Nanobody mutations at an acidic site on a PqqD family protein

The chemical problem here is to cover greasy side chains while satisfying the polar groups around them. The target, a PqqD family protein from Halioglobus sp., presents a mostly acidic helical face with hydrophobic residues mixed in, next to a strand with backbone groups available for hydrogen bonding.

Target sequence: MPEAESRDRIALSSRLRHRAVGDEGVLVHLDSGRVIVVNEVGLFIIQQLAKPISRADLVQAVVDEFEVGPQEAERDMECFLDELGGEQLLAADATDPVQ

Starting nanobody: EVQLVESGGGQVETGGSLRLSCQASGSDVVIYRFAWFRQRPGKEREFVATIRRLIVTPTYGSSVKGRFTISRDNAKSTVYLQMNSLKPEDTAVYYCYAKFSGGESWGQGTQVTVSS

The predicted pose of the binder on its target:
Amino acid sequence: MPEAESRDRIALSSRLRHRAVGDEGVLVHLDSGRVIVVNEVGLFIIQQLAKPISRADLVQAVVDEFEVGPQEAERDMECFLDELGGEQLLAADATDPVQ
Amino acid sequence: EVQLVESGGGQVETGGSLRLSCQASGSDVVIYRFAWFRQRPGKEREFVATIRRLIVTPTYGSSVKGRFTISRDNAKSTVYLQMNSLKPEDTAVYYCYAKFSGGESWGQGTQVTVSS
């Protein structure tokens, strides 16, 4: 099923703002005012999520950028995305395949 | 196979400070979450603080927020708990916790005693 990509895409909430501060990222949710700091790898992931992206492509981007093992990247990604979802920082419906 | 070695416990007066450390060893696995839990006399084990690998903003239990600070040093595979403004209610055995790929580990616990 080559089109599963459109239902598997992930993106940031439109209410989230982020900014790099040195090698770290500062995330602000506009509705709650909540502030979250992420490290360099977290910042990279957030930047990739500025547009909808499949989980597989996101994992591959982390592997390529940081030369880490794919299983390590997959587990870190799973935990990070779960935490972002629990903080309501991801789009509720991120599937928009207009690209 | 990841072993956690805690240190820094002991006795301190009300209002004092202690710093707990917990070093992970025995493997080259990446620890994606450290946490501290405690068990006060006659109570269930309760969450104290956690810090993640990618989200560096910590999370605290309500009874310690503003007084305790968790931090980690990834190069040393070590997590710290700075405990300030200690109260007799903070008397407990404090446990280090680590989550990594393939499992989780707990320390043996370190006693913290806050005298009035």
């Amino acid at each position: 099923m080559p089109e599963a990509e459109s239902r598997d895409r992930i993106a940031l909430s439109s209410r989230l703002r982020h900014r790099a501060v040195g090698d770290e990222g500062v995330l602000v949710h506009l509705d709650s005012g909540r502030v979250i700091v992420v490290n360099e790898v977290g910042l990279f992931i957030i930047q990739q999520l500025a547009k909808p992206i499949s989980r597989a492509d996101l994992v591959q981007a982390v592997v390529d950028e940081f030369e880490v093992g794919p299983q390590e990247a997959e587990r870190d990604m799973e935990c990070f995305l779960d935490e972002l979802g629990g903080e309501q920082l991801l789009a509720a419906d991120a599937t928009d395949p207009v690209q | 196979e990841v072993q956690l070695v805690e240190s820094g416990g002991g006795q301190v007066e009300t209002g004092g400070s202690l710093r707990l450390s917990c070093q992970a060893s025995g493997s080259d696995v990446v620890i994606y979450r450290f946490a501290w839990f405690r068990q006060r006399p006659g109570k269930e084990r309760e969450f104290v603080a956690t810090i993640r690998r990618l989200i560096v903003t910590p999370t605290y239990g309500s009874s310690v927020k503003g007084r305790f600070t968790i931090s980690r040093d990834n190069a040393k595979s070590t997590v710290y708990l700075q405990m300030n403004s200690l109260k007799p209610e903070d008397t407990a055995v404090y446990y280090c916790y680590a989550k990594f790929s393939g499992g989780e580990s707990w320390g043996q616990g370190t006693q913290v005693t806050v005298s009035s």

Numbering runs sequentially along each chain and follows no antibody scheme. All structures and outcomes below come from computational predictions assessed at the interface, and none is measured.

At the start, the binder's CDR2 makes most of the contacts. Its L54 and V56 pair backbone to backbone with target N39 and V37, and its R53 forms salt bridges with target E72 and D76. CDR1 and CDR3 touch the helical face. Each mutant is made from the running best and compared with it.

1. R to G at position 52 and V to S at position 56 leave predicted binding about unchanged. G52 only grazes target E83, which R52 lay against. S56 keeps the backbone hydrogen bond to target V37 but gives up valine's packing along V37, V38 and N39, and binder I55 loses target F80. The contacts don't explain why these losses cost so little. The starting design remains the running best.

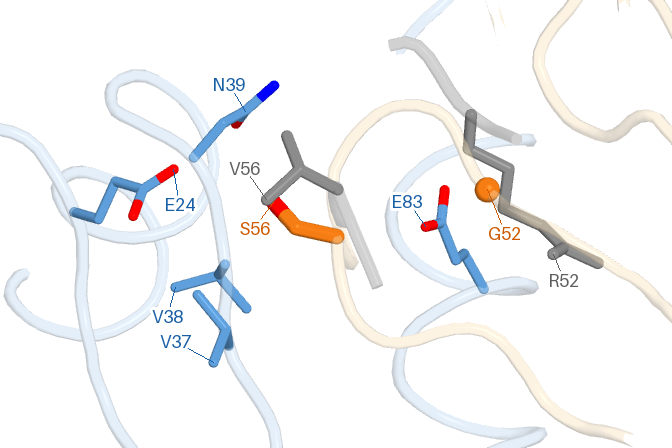
R52G and V56S near target V37, V38, N39 and E83, with old side chains gray, new ones orange and target residues blue. Here and below, any dashes link polar atoms that lie close in one sampled model; the text goes by what most predictions agree on, which may be fewer bonds.

2. With S to Y at position 101, predicted affinity rises. The serine both touched target R75 and hydrogen bonded to it, whereas the tyrosine keeps only the packing. A broad ring probably covers the long arginine side chain well enough to outweigh the lost bond. Y101 is carried forward.

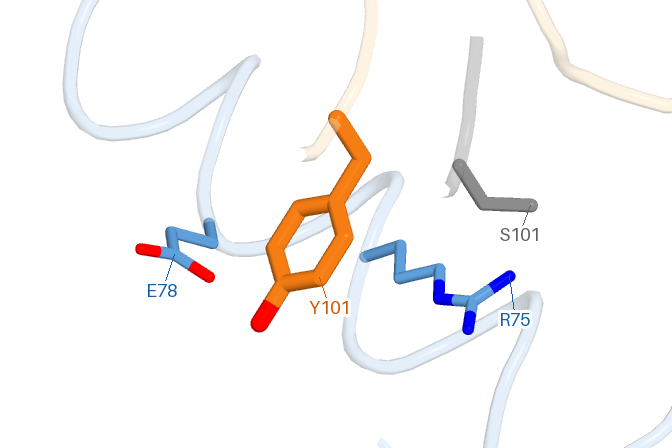
S101Y beside target R75 and E78.

3. R to K at position 53 makes no clear difference to predicted binding. Both residues bond to target N39 through their backbone and form a salt bridge with D76. The lysine also rests against D76 and reaches E72, to no evident benefit. Either positive side chain seems to serve, and the running best keeps R53.

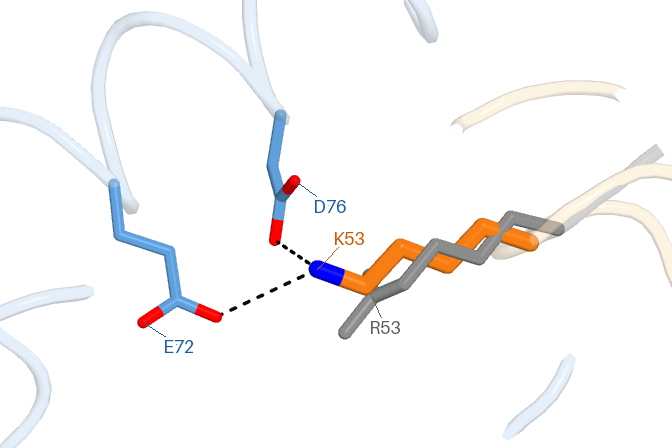
R53K with target E72 and D76.

4. The mutant with L to G at position 54 and T to M at position 57 is predicted to bind far worse. It cannot be placed reliably, so only the old contacts offer clues. Glycine has no side chain to cover target V41 and F80, and methionine lacks the hydroxyl that threonine offers to the backbone of target V37. Either loss could be responsible, and neither mutation is kept.

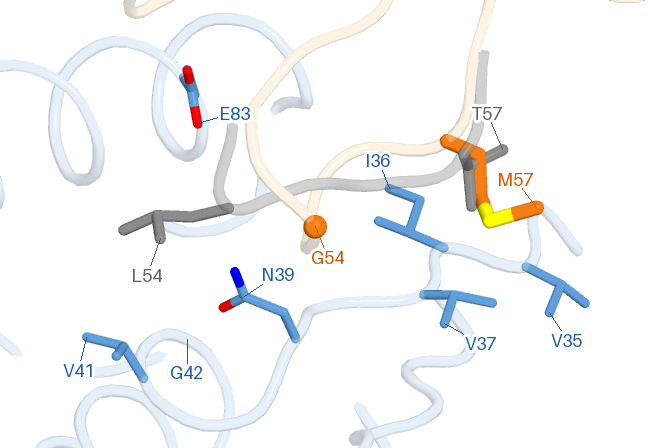
L54G and T57M laid onto the earlier design's pose, near target V37, N39 and V41.

5. R to Q at position 52 with V to A at position 56 is strongly disfavored by the calculation. No dependable binding mode emerges. In the running best, R52 now has a salt bridge to target E87, which glutamine cannot make, and V56 covers more of the target strand than alanine could. Yet mutant 1 tolerates small residues at both positions, so size and charge alone don't explain this result. The pair is dropped.

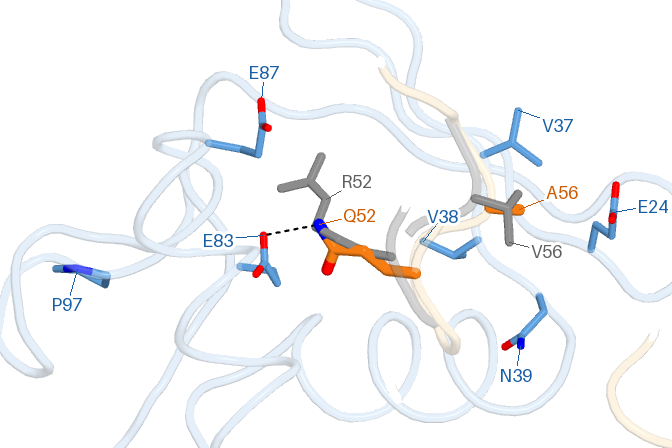
R52Q and V56A near target V37, V38, N39, E83 and E87.

6. After Y to V at position 32 and T to V at position 57, predicted affinity falls sharply. The placement is again uncertain. Y32 lay against target D76 and C79, which a short valine may not reach. At 57, valine keeps threonine's shape but replaces the hydroxyl with a methyl, removing its means of bonding to target V37. The effects cannot be separated, and the running best stands.

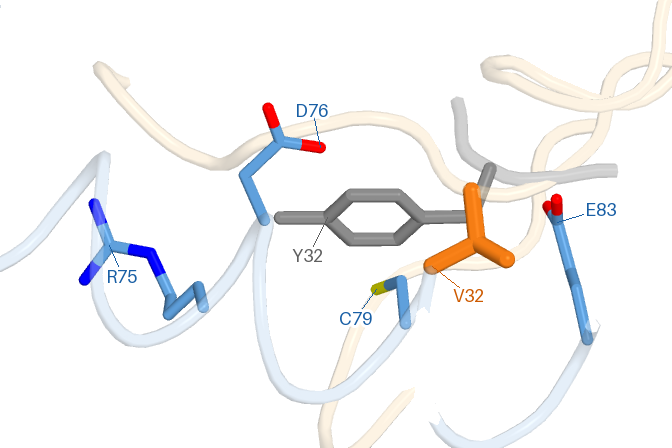
Y32V near target R75, D76, C79 and E83.

7. R to H at position 52 and V to I at position 56 improve predicted binding. H52 stays against target E83 but has no salt bridge to E87. I56 keeps the backbone pairing and packing with target V37, though not the contacts with V38 and N39. Between them, binder I55 trades target I36 for L84 and gains a backbone hydrogen bond to E83. The benefit may come from this reseating of the loop, and both mutations go forward.

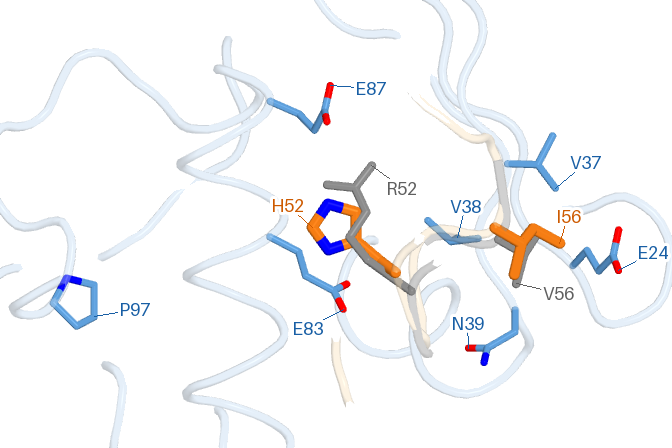
R52H and V56I near target V37, V38, N39, E83 and E87.

8. For T to P at position 57 with Y to L at position 101, predicted affinity is much lower. The model finds no trustworthy arrangement. Proline removes the hydroxyl facing target V37 and constrains the backbone, while leucine replaces the ring lying against target R75 and E78. Every replacement of T57 so far accompanies a loss of placement, which suggests its hydrogen bond matters, but each comes with a second mutation. Both are discarded.

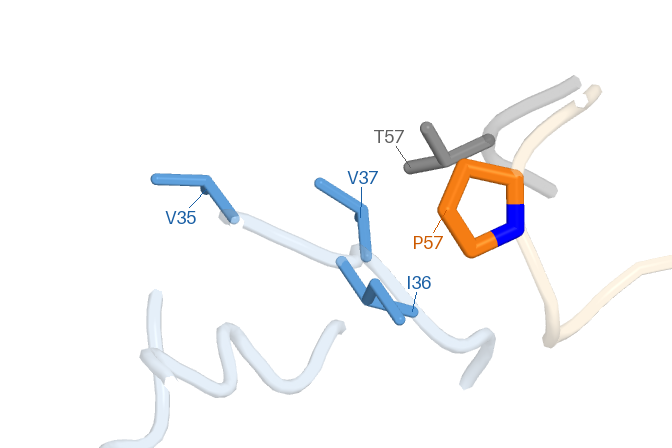
T57P laid onto the earlier design's pose, beside target V35, I36 and V37.

9. H to R at position 52 plus L to F at position 54 is favored by the calculation. Arginine restores the salt bridge to target E87. F54 retains leucine's backbone pairing with target N39 and its contacts with V41 and F80, and adds packing against D76 and E83 and a backbone hydrogen bond to E83. Binder I55 also regains target I36. Fuller coverage of the helical face and the recovered charge pair may both contribute. This becomes the running best.

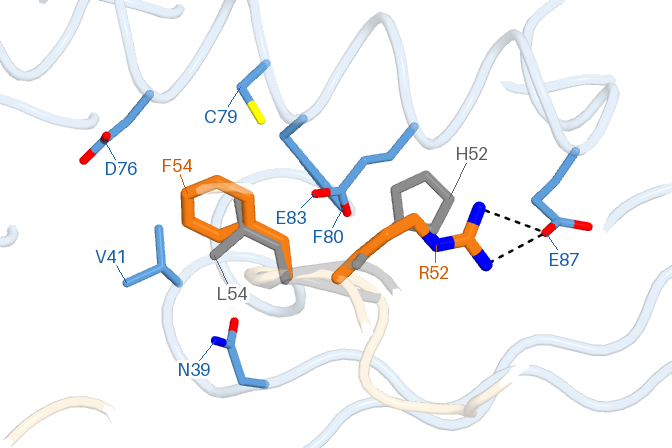
H52R and L54F among target N39, V41, D76, F80, E83 and E87.

10. R to N at position 53 and I to L at position 55 greatly reduce predicted binding. N53 preserves the backbone hydrogen bonds to target N39 and E83. L55 touches more than isoleucine did, adding target V38, F80 and E87, while binder Y32 loses its packing against target D76. These contacts hardly account for so large a drop, though removing a positive charge near an acidic surface may play a part. The running best is unchanged.

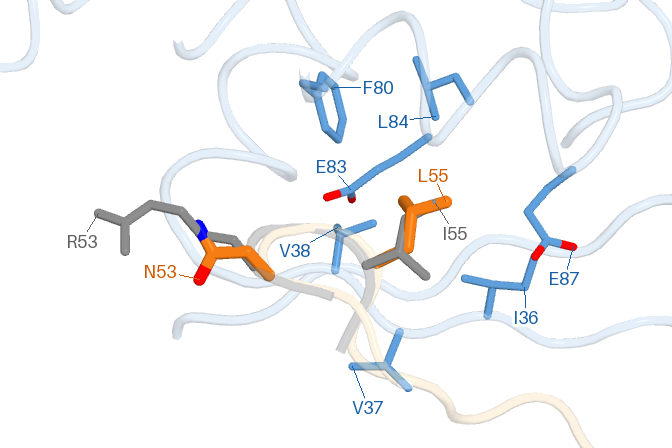
R53N and I55L near target I36, V38, F80, E83, L84 and E87.

11. With I to F at position 56 alone, the nanobody is predicted to bind much worse. It no longer has a reliable position on the target. I56 paired its backbone with target V37 while resting against V37 and V38. A rigid aromatic ring is plausibly too bulky to allow that close approach to the strand, so I56 stays.

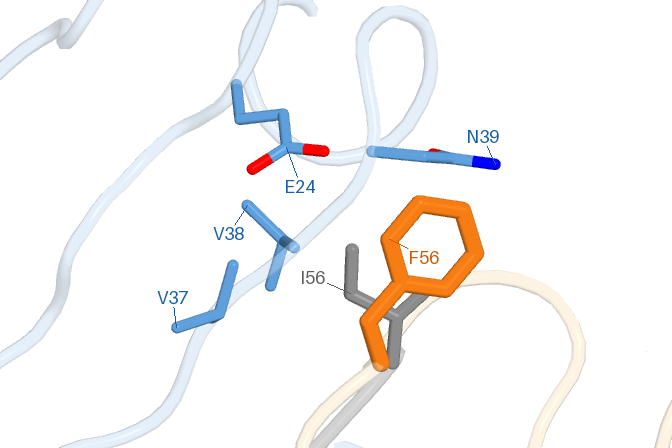
I56F beside target E24, V37, V38 and N39.

12. Predicted binding is essentially unchanged by F to H at position 54 and Y to E at position 101. H54 still covers target V41 and F80, and exchanges packing against D76 and E83 for hydrogen bonds to N39 and D76. E101 makes only faint contact with target R75, where tyrosine packed. Binder R53 gains a salt bridge to target D76 and contact with C79, as binder Y32 lets go of D76. Gains and losses may cancel, and neither mutation is adopted.

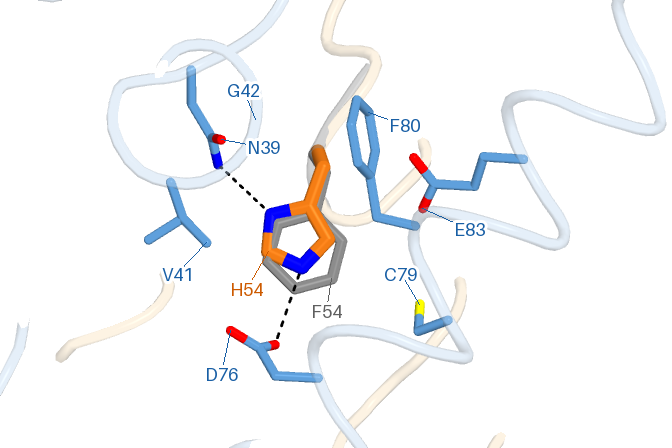
F54H among target N39, V41, D76, F80 and E83.

13. Y to K at position 32 and R to K at position 53 give higher predicted affinity. K32 keeps contact with target C79 but gives up tyrosine's packing and hydrogen bond with D76, which now forms a salt bridge with K53. Binder D28 gains a salt bridge to target R75, and binder V30 settles against R75 and C79. Some packing is lost, including that of binder Y101 with R75. K53 alone made little difference in the earlier background of mutant 3, so the gain may depend on K32 or on the combination. Both are carried forward.

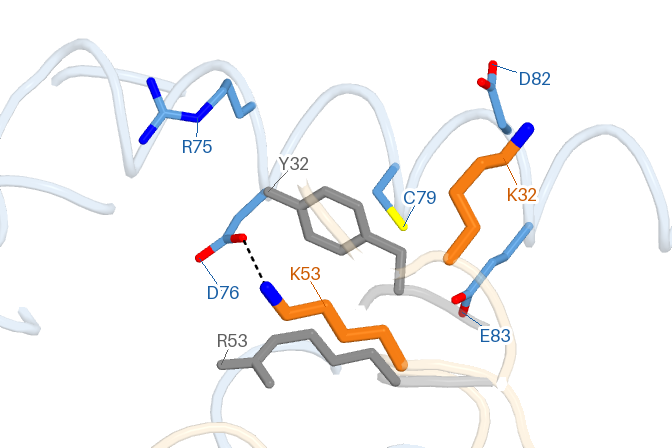
Y32K and R53K near target R75, D76, C79, D82 and E83.

14. Predicted affinity falls steeply with F to I at position 54. I54 keeps the backbone pairing with target N39 and contact with F80, but loses V41, D76, C79 and E83, including the backbone hydrogen bond to E83. Binder I55 picks up target F80, evidently without compensating. Hydrophobicity alone seems insufficient, and a side chain branched close to the backbone probably cannot span this surface as the ring does. F54 is retained.

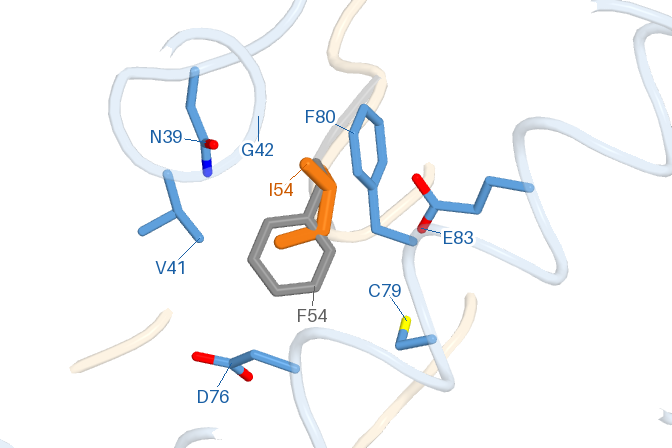
F54I among target N39, V41, D76, C79, F80 and E83.

15. The combination of R to L at position 52 and K to E at position 53 is predicted to bind far worse. L52 still touches target E83 but cannot form the salt bridge to E87. E53 keeps its backbone bonds, yet puts a negative charge beside target D76 in place of a salt bridge. The contacts of binder D28 and V30 with the helix also disappear. Since mutants 1 and 7 manage without R52, repulsion at 53 is the likelier cause, though it is not isolated. The running best holds.

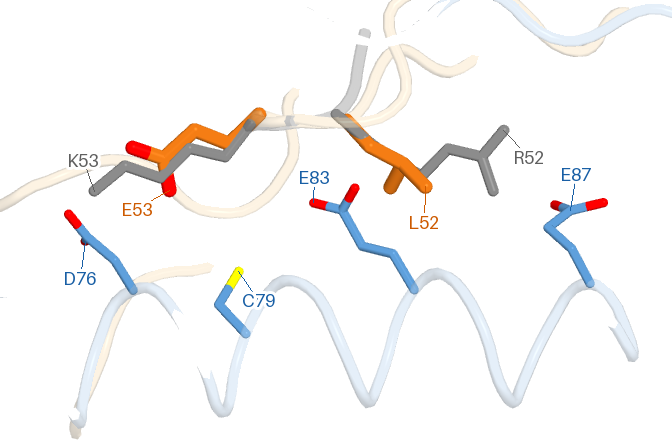
R52L and K53E near target D76, E83 and E87.

16. R to N at position 52 together with F to H at position 54 reduces predicted binding. N52 touches target E83 but loses the E87 salt bridge. H54 covers much of phenylalanine's surface and hydrogen bonds to target D76. Binder K32 gains a salt bridge to target D82, while binder D28 loses its bridge to R75 and I56 its contact with N39. Histidine is tolerated in mutant 12, so losing R52 may matter here, although the backgrounds differ. Neither mutation is kept.

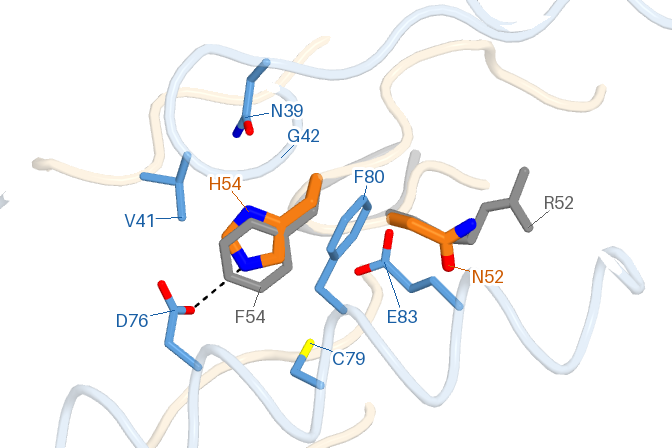
R52N and F54H near target N39, V41, D76, C79, F80 and E83.

The overall best is mutant 13, which has a confidently modelled interface and is predicted to bind far better than the start. It carries K32, K53, F54, I56 and Y101, with position 52 back at its original arginine.

Final nanobody: EVQLVESGGGQVETGGSLRLSCQASGSDVVIKRFAWFRQRPGKEREFVATIRKFIITPTYGSSVKGRFTISRDNAKSTVYLQMNSLKPEDTAVYYCYAKFYGGESWGQGTQVTVSS

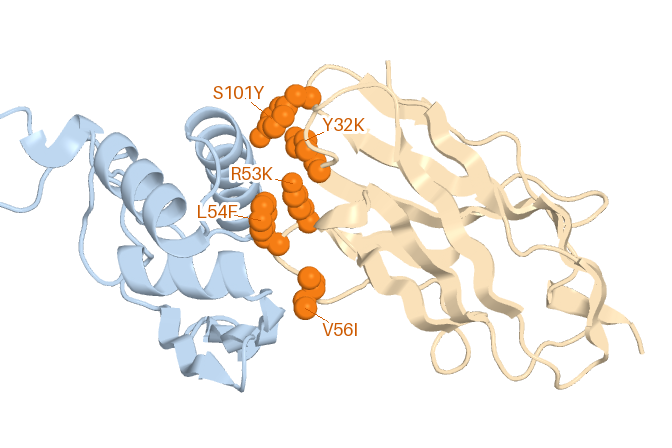
The final complex, with the target pale blue, the binder pale orange and side chains that differ from the start as orange spheres.

The predictions favor a binder whose CDR2 pairs its backbone with target V37 and N39 while covering the neighboring helical face. Binder position 54 is central and does best with a flat ring across target V41, C79 and F80: phenylalanine is favored, and histidine can be tolerated. Isoleucine suits 55, against target I36 and E83, and also 56, along the strand. Threonine at 57 supplies a hydroxyl to the backbone of target V37 and looks worth preserving, although it is never changed alone.

Around that core, the calculation favors a positive side chain at binder 53 facing target D76 and, less consistently, arginine at 52 facing E87. In CDR1, binder D28 pairs with target R75, while V30 and K32 cover C79. Tyrosine is favored over serine at 101, and ends up hydrogen bonded to target D82. The predictions argue against isoleucine at 54 and phenylalanine at 56 and, on the weaker evidence of paired mutations, against glycine at 54, an acid at 53 and losing the hydroxyl at 57.